The target was 5-formyltetrahydrofolate cyclo-ligase from Mycoplasma genitalium.

Target sequence: MVDKNSLRKLMLLKRAELNDLEKSHLDQKINQKLMAFLITRPTIKNLALYIPIKNEVAFLDNFLDFLKLNKITSCFPSIVDQFNMKFIDQNNNEINPNDIDCFFIPLLAFNKANHRIGFGKGYYDRYLSLTSKKQLKIGIAYDFQYAEFTNDPWDYQLDLIICNG

Starting nanobody binder, numbered sequentially along the chain: QVQLVETGGGLVQPGGSLRLSCTASGFTFFIKQMNWVRQAPGKGLEWLSGIDPRGGETYYVDSVKGRFTISRDNAKNTLYLQMNSLQPDDTAVYFCARSRYHSSNRIDGLDYWGQGTQVTVSS

Predicted structure:
Amino acid sequence: MVDKNSLRKLMLLKRAELNDLEKSHLDQKINQKLMAFLITRPTIKNLALYIPIKNEVAFLDNFLDFLKLNKITSCFPSIVDQFNMKFIDQNNNEINPNDIDCFFIPLLAFNKANHRIGFGKGYYDRYLSLTSKKQLKIGIAYDFQYAEFTNDPWDYQLDLIICNG
Amino acid sequence: QVQLVETGGGLVQPGGSLRLSCTASGFTFFIKQMNWVRQAPGKGLEWLSGIDPRGGETYYVDSVKGRFTISRDNAKNTLYLQMNSLQPDDTAVYFCARSRYHSSNRIDGLDYWGQGTQVTVSS
């Protein structure tokens, strides 16, 4: 059985080893796929992004400009306490979970069943339990973050993983 | 269009303090690492300090640790540099700059720059 903490450490190391040129190339590929995904789904008007940390896939300026051009409102996670988070817009207003049409979700590892391993704090799993199946949950990752692991019964299953491959 | 505007420079005596401000517009400020860079007369650019998007981690070049404090107010789209114990060799033009992708704490990782504000430390 794969140890999730060992897998977290491995994937953080692999991301940290990306140099600026490699990361720029991979992020450009992924951001193009994010725009293509959104173009085919014009009903997505409220989009939850994340704030990249520890070499997570970045949202590039052309992608953010694309959101404005297509009138897609973005919101970002904010930690409420040691267990909970919320999503806020750029005016620091909290967004109701059910008003978000699509979530772009960061992760350290994903498997073939679209389960993810995050940092281990459970923020996304708890927040997504407040949402319905109508709201899309899309994992954002590099190809090398794929791993085989057994999910827990309570882990939230994502609808799709968008990566550079 | 991305704009970064520095204010707060001026003339100060050795040992004095100044607080620089940088007002950002044209991009989503709170998802970007922000940085301070300076250029002393006749010298190259020197990266001084950086701050994570949420202010959780700060970074400094050794020569300013303990004297300079970087901070940000994401509600006001403003970056700050508190400079204490200023010395004549701190005389420079100070620039606010945005990181392209992630913190590299290097000049070549910065994609947008302000016009700079002059700081002069002289008796």
């Amino acid at each position: 059985m794969v140890d999730k903490n060992s897998l977290r450490k491995l994937m953080l190391l692999k991301r940290a080893e990306l140099n600026d040129l490699e990361k720029s190339h991979l992020d450009q590929k992924i951001n193009q796929k994010l725009m293509a995904f959104l173009i085919t789904r014009p009903t997505i008007k409220n989009l939850a992004l994340y704030i990249p940390i520890k070499n997570e896939v970045a949202f590039l300026d052309n992608f953010l400009d694309f959101l404005k051009l297509n009138k897609i409102t973005s919101c970002f996670p904010s930690i409420v306490d040691q267990f909970n988070m919320k999503f806020i817009d750029q005016n620091n207003n909290e967004i109701n979970p059910n008003d978000i049409d699509c979530f772009f979700i960061p992760l350290l590892a994903f498997n073939k069943a679209n389960h993810r391993i995050g940092f281990g704090k459970g923020y996304y799993d708890r927040y997504l339990s407040l949402t319905s199946k109508k709201q899309l949950k899309i994992g954002i990752a590099y190809d090398f973050q794929y791993a085989e692991f057994t999910n827990d019964p309570w882990d939230y299953q994502l609808d799709l993983i968008i990566c550079n491959g | 269009q991305v704009q970064l505007v520095e204010t707060g420079g001026g003339l100060v005596q050795p040992g004095g303090s100044l607080r620089l401000s940088c007002t950002a517009s044209g991009f989503t400020f709170f998802i970007k690492q922000m940085n301070w860079v300076r250029q002393a007369p006749g010298k190259g650019l020197e990266w001084l300090s950086g701050i994570d998007p949420r202010g959780g981690e700060t970074y400094y070049v050794d020569s300013v640790k303990g004297r300079f404090t970087i901070s940000r107010d994401n509600a006001k789209n403003t970056l700050y540099l508190q400079m204490n114990s200023l010395q004549p060799d701190d005389t420079a033009v100070y620039f606010c700059a945005r990181s392209r992708y992630h913190s590299s704490n290097r000049i070549d990782g910065l994609d947008y720059w302000g016009q700079g504000t002059q700081v002069t430390v002289s008796s």

Every structure and binding outcome described here was predicted by computation, and none was measured.

With T28I/G56E/H102Y/S103G, the modelled interaction got stronger, and this design became the current lead. In CDR1, Thr28 had only grazed target Phe76, whereas the more hydrophobic Ile28 lay against target Phe76 and Gln90. In CDR3, Tyr102 traded the histidine's hydrogen bond to target Asn55 for packing with target Ile53 and Lys54, and binder Glu57 gained a salt bridge to that lysine. Binder Glu56 and Gly103 made no lasting contact, so the new packing was a plausible cause, though no mutation was isolated.

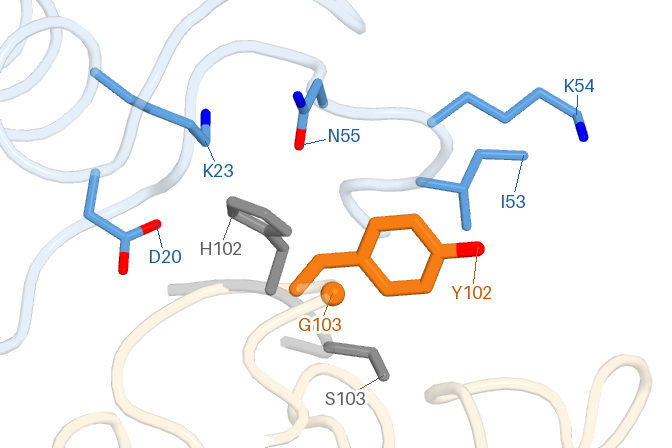
H102Y/S103G near target Ile53, Lys54 and Asn55, with old side chains in gray, new ones in orange and target residues in blue. Each close-up shows one of several predicted models, with close polar atoms joined by dashes; some don't hold up in repeat predictions, and the text doesn't count them.

F30M/R100K/I107P left predicted binding about the same and was not kept. Binder Met30 retained the phenylalanine's contact with target Phe76 but not Ile51, while the CDR3 mutations stayed off the target. New packing by binder Ile31 and Arg54 may have offset the loss of binder Arg106's salt bridge to target Asp20.

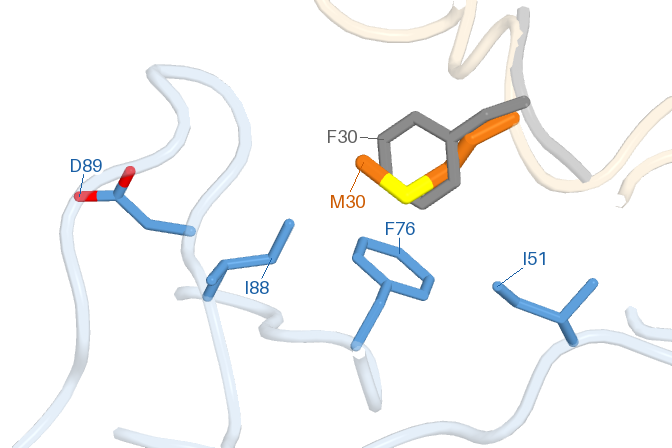
F30M with target Ile51, Phe76, Ile88 and Asp89.

F30M alone made no appreciable difference to the modelled interaction, and the current lead stood. Here methionine reached both target Ile51 and Phe76, as phenylalanine had, suggesting that this hydrophobic patch did not require an aromatic partner.

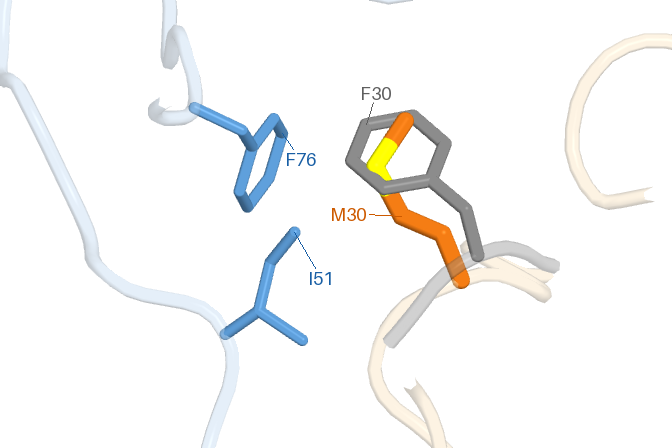
F30M beside target Ile51 and Phe76.

F30M/S104T/N105R was predicted to improve binding and was carried forward. Binder Thr104 hydrogen-bonded to target Asp20, which serine had scarcely reached. Binder Met30 gave up target Ile51, but binder Arg54 settled against target Ile51 and Ile53, and binder Ile31 against target Pro52. Since F30M alone had been neutral, the CDR3 pair probably contributed, although Arg105 found no steady partner.

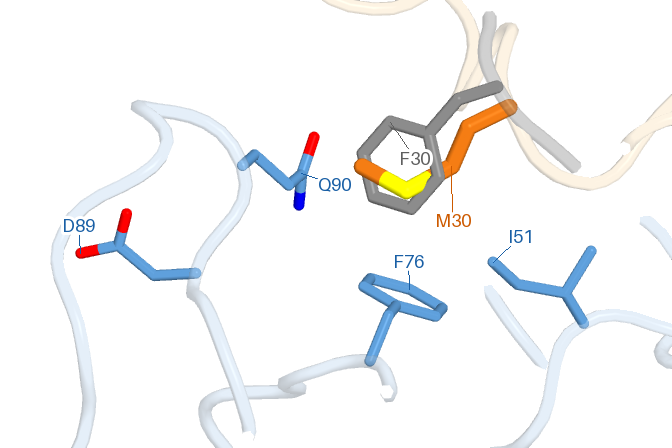
F30M among target Ile51, Phe76, Asp89 and Gln90.

After K32R/D52S/R106S/D108G, predicted binding was essentially unchanged, and the design was set aside. Binder Arg32 preserved the lysine's positive charge and its salt bridge to target Asp61, and the other mutated sites had marginal contact at most. Binder Tyr101 moved its hydrogen bond from target Ser24 to Asp20.

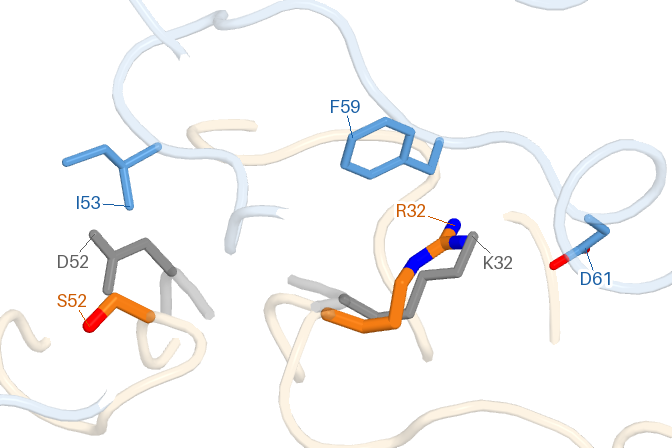
K32R/D52S with target Ile53, Phe59 and Asp61.

M30F/K32Y weakened the modelled interaction and was dropped. Binder Phe30 regained target Ile51, but binder Ile31 and Arg54 lost it. Neutral Tyr32 offered target Asp61 only a hydrogen bond in place of a salt bridge, so the cost may have come from lost charge pairing, disturbed packing or both.

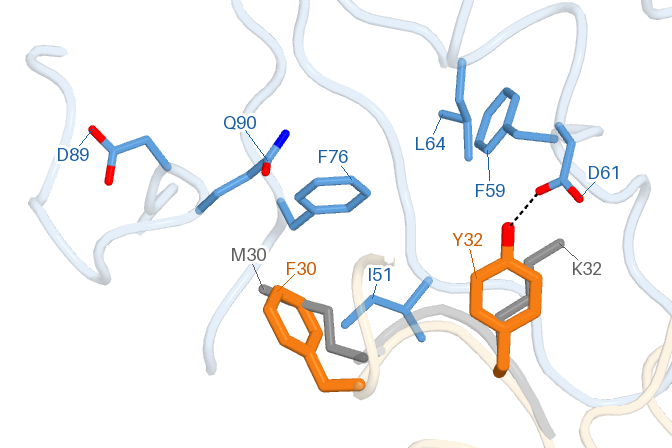
M30F/K32Y near target Ile51, Asp61, Leu64 and Phe76.

R54Y was neutral for predicted binding and was not adopted. In CDR2, tyrosine rested on target Ile51 and Ile53 just as arginine had. The position therefore seemed to supply nonpolar surface rather than charge, whether from a ring or from arginine's long stem.

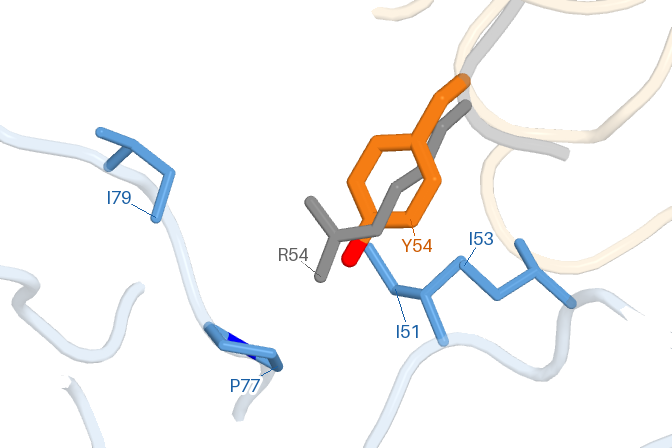
R54Y with target Ile51, Ile53, Pro77 and Ile79.

With M30F/Y102H/T104S, the modelled interaction held about level, leaving the current lead in place. Binder Tyr102 had covered target Ile53, Lys54 and Asn55 and hydrogen-bonded to the Lys54 backbone. Histidine instead met target Pro52 and Ala58, perhaps in compensation. Binder Ser104 kept the hydroxyl and its bond to target Asp20, while binder Phe30 took over target Ile51 from binder Ile31.

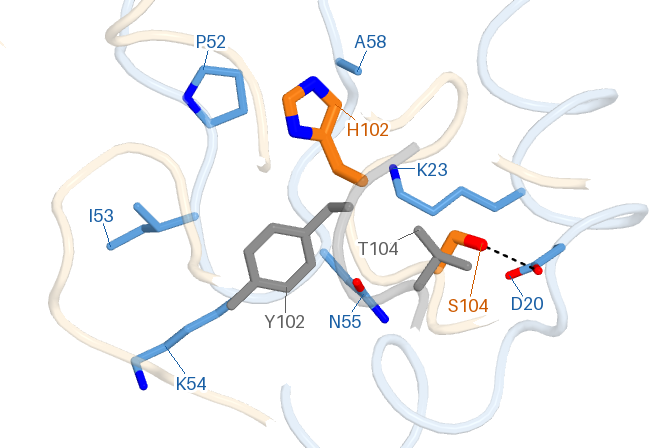
Y102H/T104S near target Asp20, Pro52, Lys54 and Ala58.

R54F/Y102H/G103S/T104S was predicted to impair binding and was discarded. Binder Phe54 maintained the packing on target Ile51 and Ile53, but binder His102 moved to target Asp20 and Lys23, and binder Ser104 no longer bonded to that aspartate. Binder Lys32 also lost its salt bridge to target Asp61. These rearrangements seemed likelier causes than R54F.

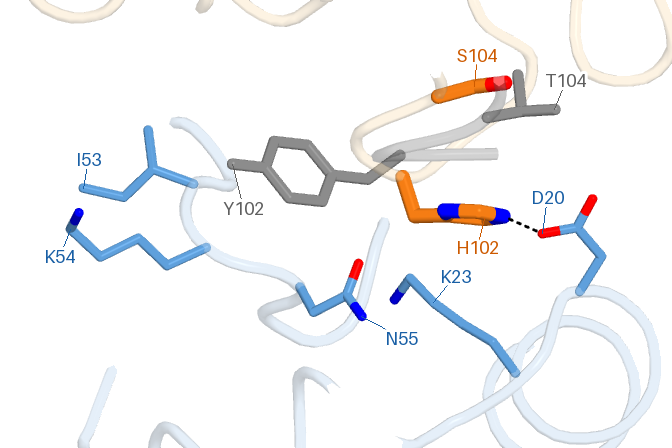
Y102H/T104S with target Asp20, Lys23, Ile53, Lys54 and Asn55.

Under K32I/Y101I/Y102V, the modelled interaction got weaker, and the current lead was retained. Aliphatic side chains could not reproduce the salt bridge to target Asp61 or the tyrosines' hydrogen bonds to target Ser24 and the Lys54 backbone, and they hardly reached the surface. New contacts from binder Arg100 to target Phe59, Leu60 and Asp61 apparently fell short of compensating.

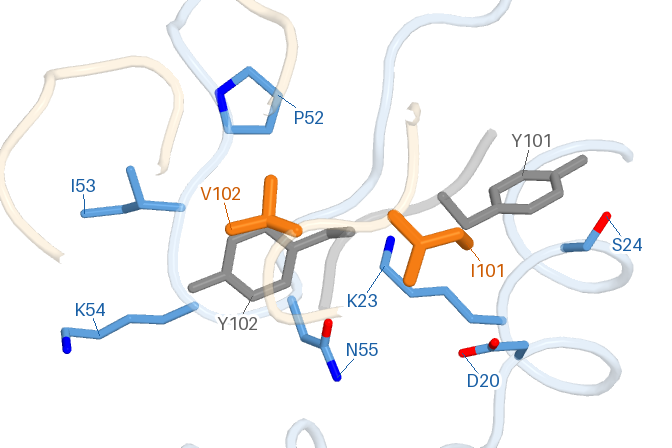
Y101I/Y102V near target Asp20, Ser24, Lys54 and Asn55.

R100K/I107P strengthened the modelled interaction and gave the new current lead. Neither position engaged the target before or after, while binder Tyr101 lost its hydrogen bond to target Ser24 and binder Tyr102 left target Ile53. The contacts did not explain the gain. Proline might have stiffened CDR3, but any benefit seemed to depend on context, as the pair had been neutral alongside F30M in an earlier design.

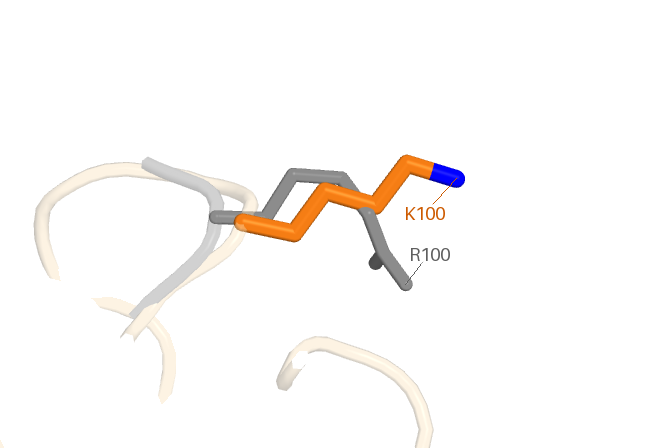
R100K, with no target residue near enough to draw.

M30I/Y112K was predicted to impair binding severely and was rejected. Binder Ile30 still met target Phe76, but binder Ile28 lost target Gln90, and binder Ile31 lost target Ile51 and Pro52. A β-branched residue in place of flexible methionine may have distorted CDR1. Binder position 112 only brushed target Asp61 in either form, though an indirect effect of Y112K could not be excluded.

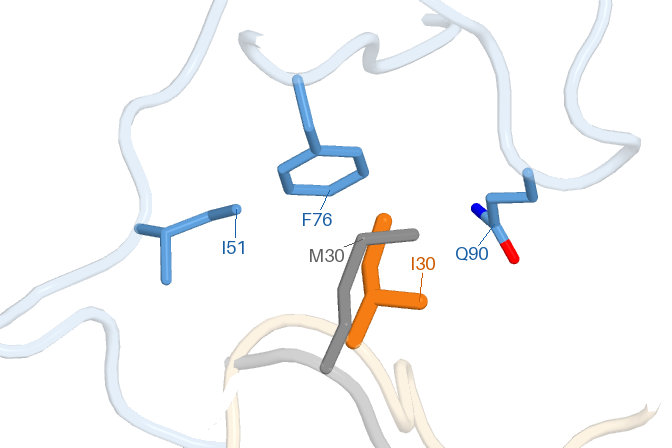
M30I beside target Ile51, Phe76 and Gln90.

D108G made the modelled interaction weaker and was not kept. Binder Asp108 had no stable contact, whereas glycine formed a backbone hydrogen bond to target Asp20. Other CDR3 contacts also appeared, although binder Tyr102 left target Lys23. These changes did not readily explain the decline, which might reflect a more flexible loop.

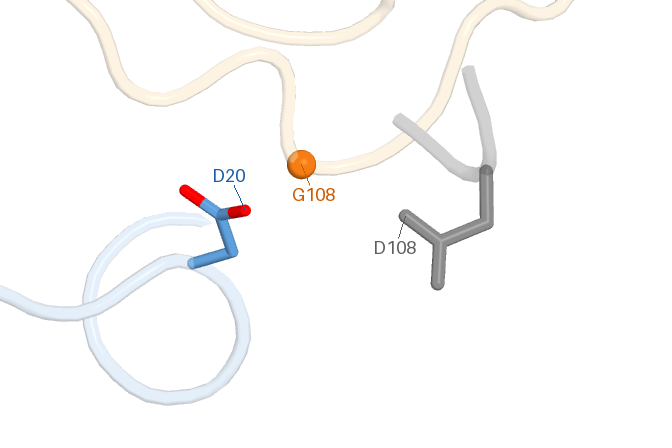
D108G near target Asp20, with the old binder superimposed on the new pose.

Q33S improved predicted binding and joined the current lead. Neither side chain had a steady target contact, but binder Tyr102 shifted from target Lys23 back onto Ile53. The effect was presumably indirect, with the smaller residue perhaps letting the loops settle differently.

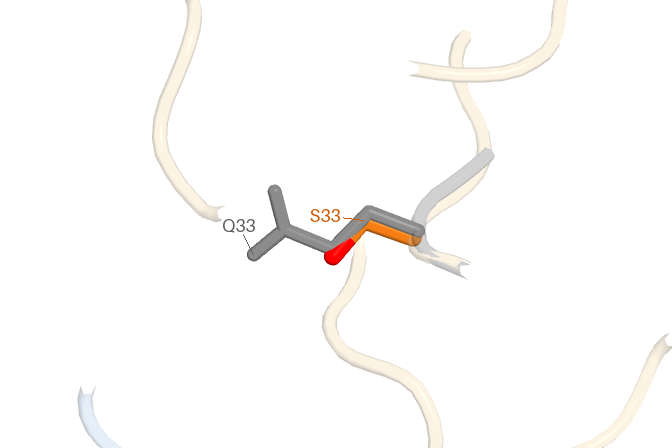
Q33S, with no target residue within drawing range.

With I31K/P53V/E57W/Y102K, the modelled interaction became far weaker, and the design was dropped. No reliable binding arrangement emerged, so only the old contacts offered clues. Lysine replaced binder Ile31, which had nestled among hydrophobic target Ile51, Pro52, Leu64 and Phe76. Target Lys54 also stood to lose its acidic partner, binder Glu57, and to face a like charge at binder position 102.

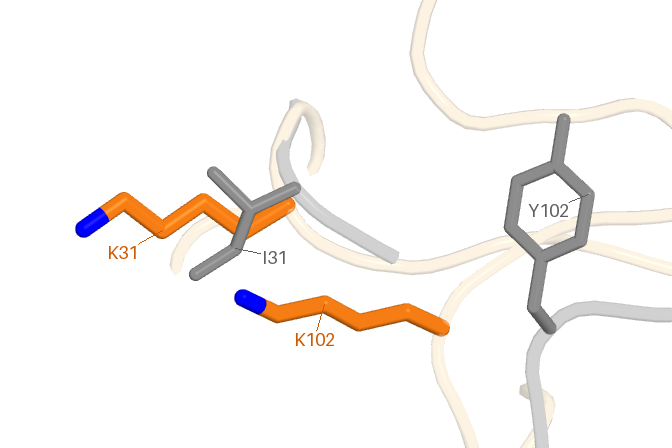
I31K/Y102K, with the old binder overlaid on the new pose and no target residue close enough to show.

P53V/E57Y sharply impaired predicted binding and was discarded. The binder could not be placed with confidence. Its Pro53 had leaned on target Ile51 and its Glu57 had paired with target Lys54, so losing proline's constraint on CDR2, the negative charge or both may have been responsible.

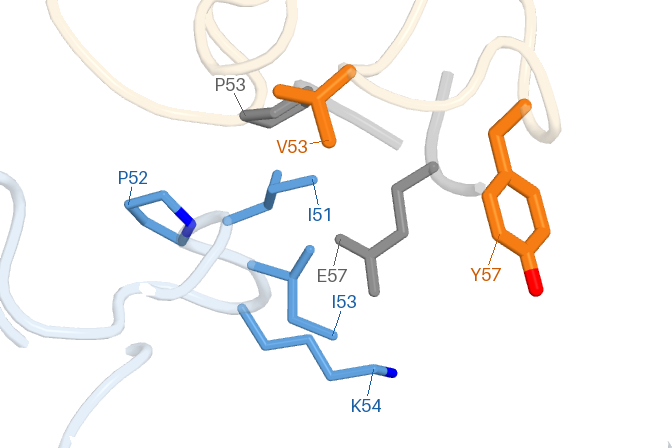
P53V/E57Y with target Ile51, Pro52, Ile53 and Lys54.

I28T/K32Y left the modelled interaction much weaker, with no dependable pose, and the current lead stood. Binder Ile28 had contacted target Leu64, Phe76 and Gln90, a surface that smaller, polar threonine would probably cover less well. K32Y again removed the charge facing target Asp61, although it was never tested alone.

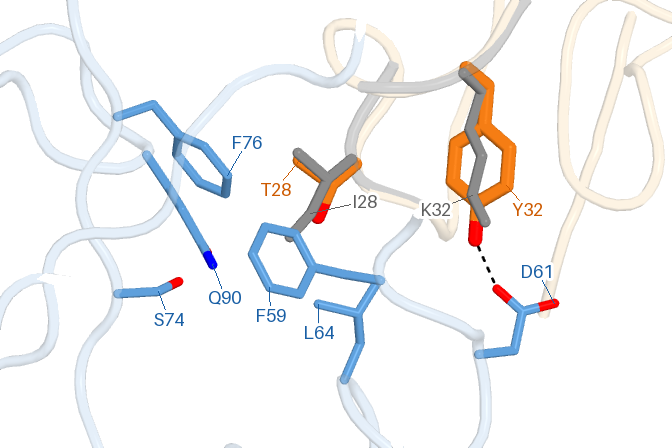
I28T/K32Y near target Asp61, Leu64, Phe76 and Gln90.

I28S/I31Y/D52W was predicted to impair binding greatly and was not adopted. The new pose was too uncertain to interpret. Serine probably removed hydrophobic cover from target Leu64 and Phe76, and tyrosine may have been too large for binder Ile31's site. Tryptophan also added bulk where binder Asp52 had just skimmed target Ile53.

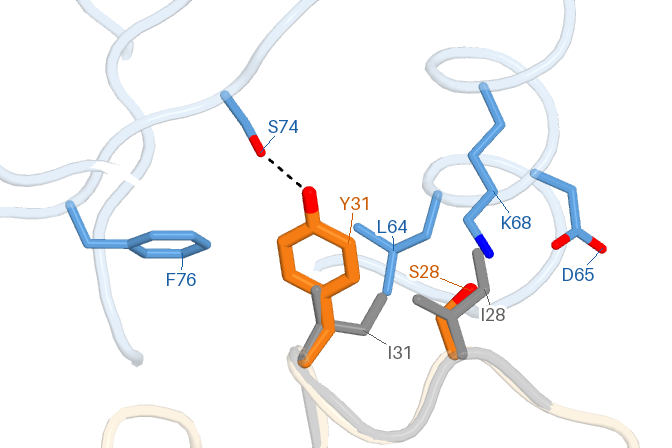
I28S/I31Y near target Leu64, Ser74 and Phe76, with the old binder superimposed on the new pose.

The best design overall carried T28I/F30M/Q33S/G56E/R100K/H102Y/S103G/S104T/N105R/I107P. It had a confidently modelled interface and was predicted to bind far better than the starting nanobody.

Final sequence: QVQLVETGGGLVQPGGSLRLSCTASGFIFMIKSMNWVRQAPGKGLEWLSGIDPRGEETYYVDSVKGRFTISRDNAKNTLYLQMNSLQPDDTAVYFCARSKYYGTRRPDGLDYWGQGTQVTVSS

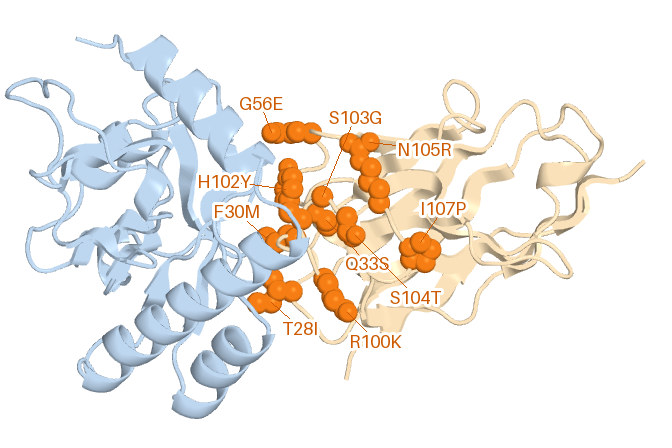
The whole final complex, with the target in pale blue, the binder in pale orange and side chains that differ from the start as orange spheres.

The predictions favored a binder with a hydrophobic CDR1, whose Ile28, Ile31 and methionine or phenylalanine at position 30 covered target Ile51, Pro52, Leu64 and Phe76. In CDR2, Pro53 and an arginine or tyrosine at position 54 extended this packing across target Ile51 and Ile53. Complementary charges accompanied it, with binder Arg98 and a lysine or arginine at position 32 facing target Asp61, and binder Glu57 facing target Lys54. In CDR3, Tyr101 lay against target Asp20 and Tyr102 along target Ile53 to Asn55, although histidine was tolerated at position 102 in one design. Binder Ser33, Asp108 and the Lys100/Pro107 pair were favored without steady target contact. The changes to avoid, inferred from combined mutations, were removing the paired charges, putting polar or bulky residues in place of the CDR1 isoleucines, shrinking the CDR3 tyrosines to aliphatic residues, and introducing M30I/Y112K or P53V/E57Y.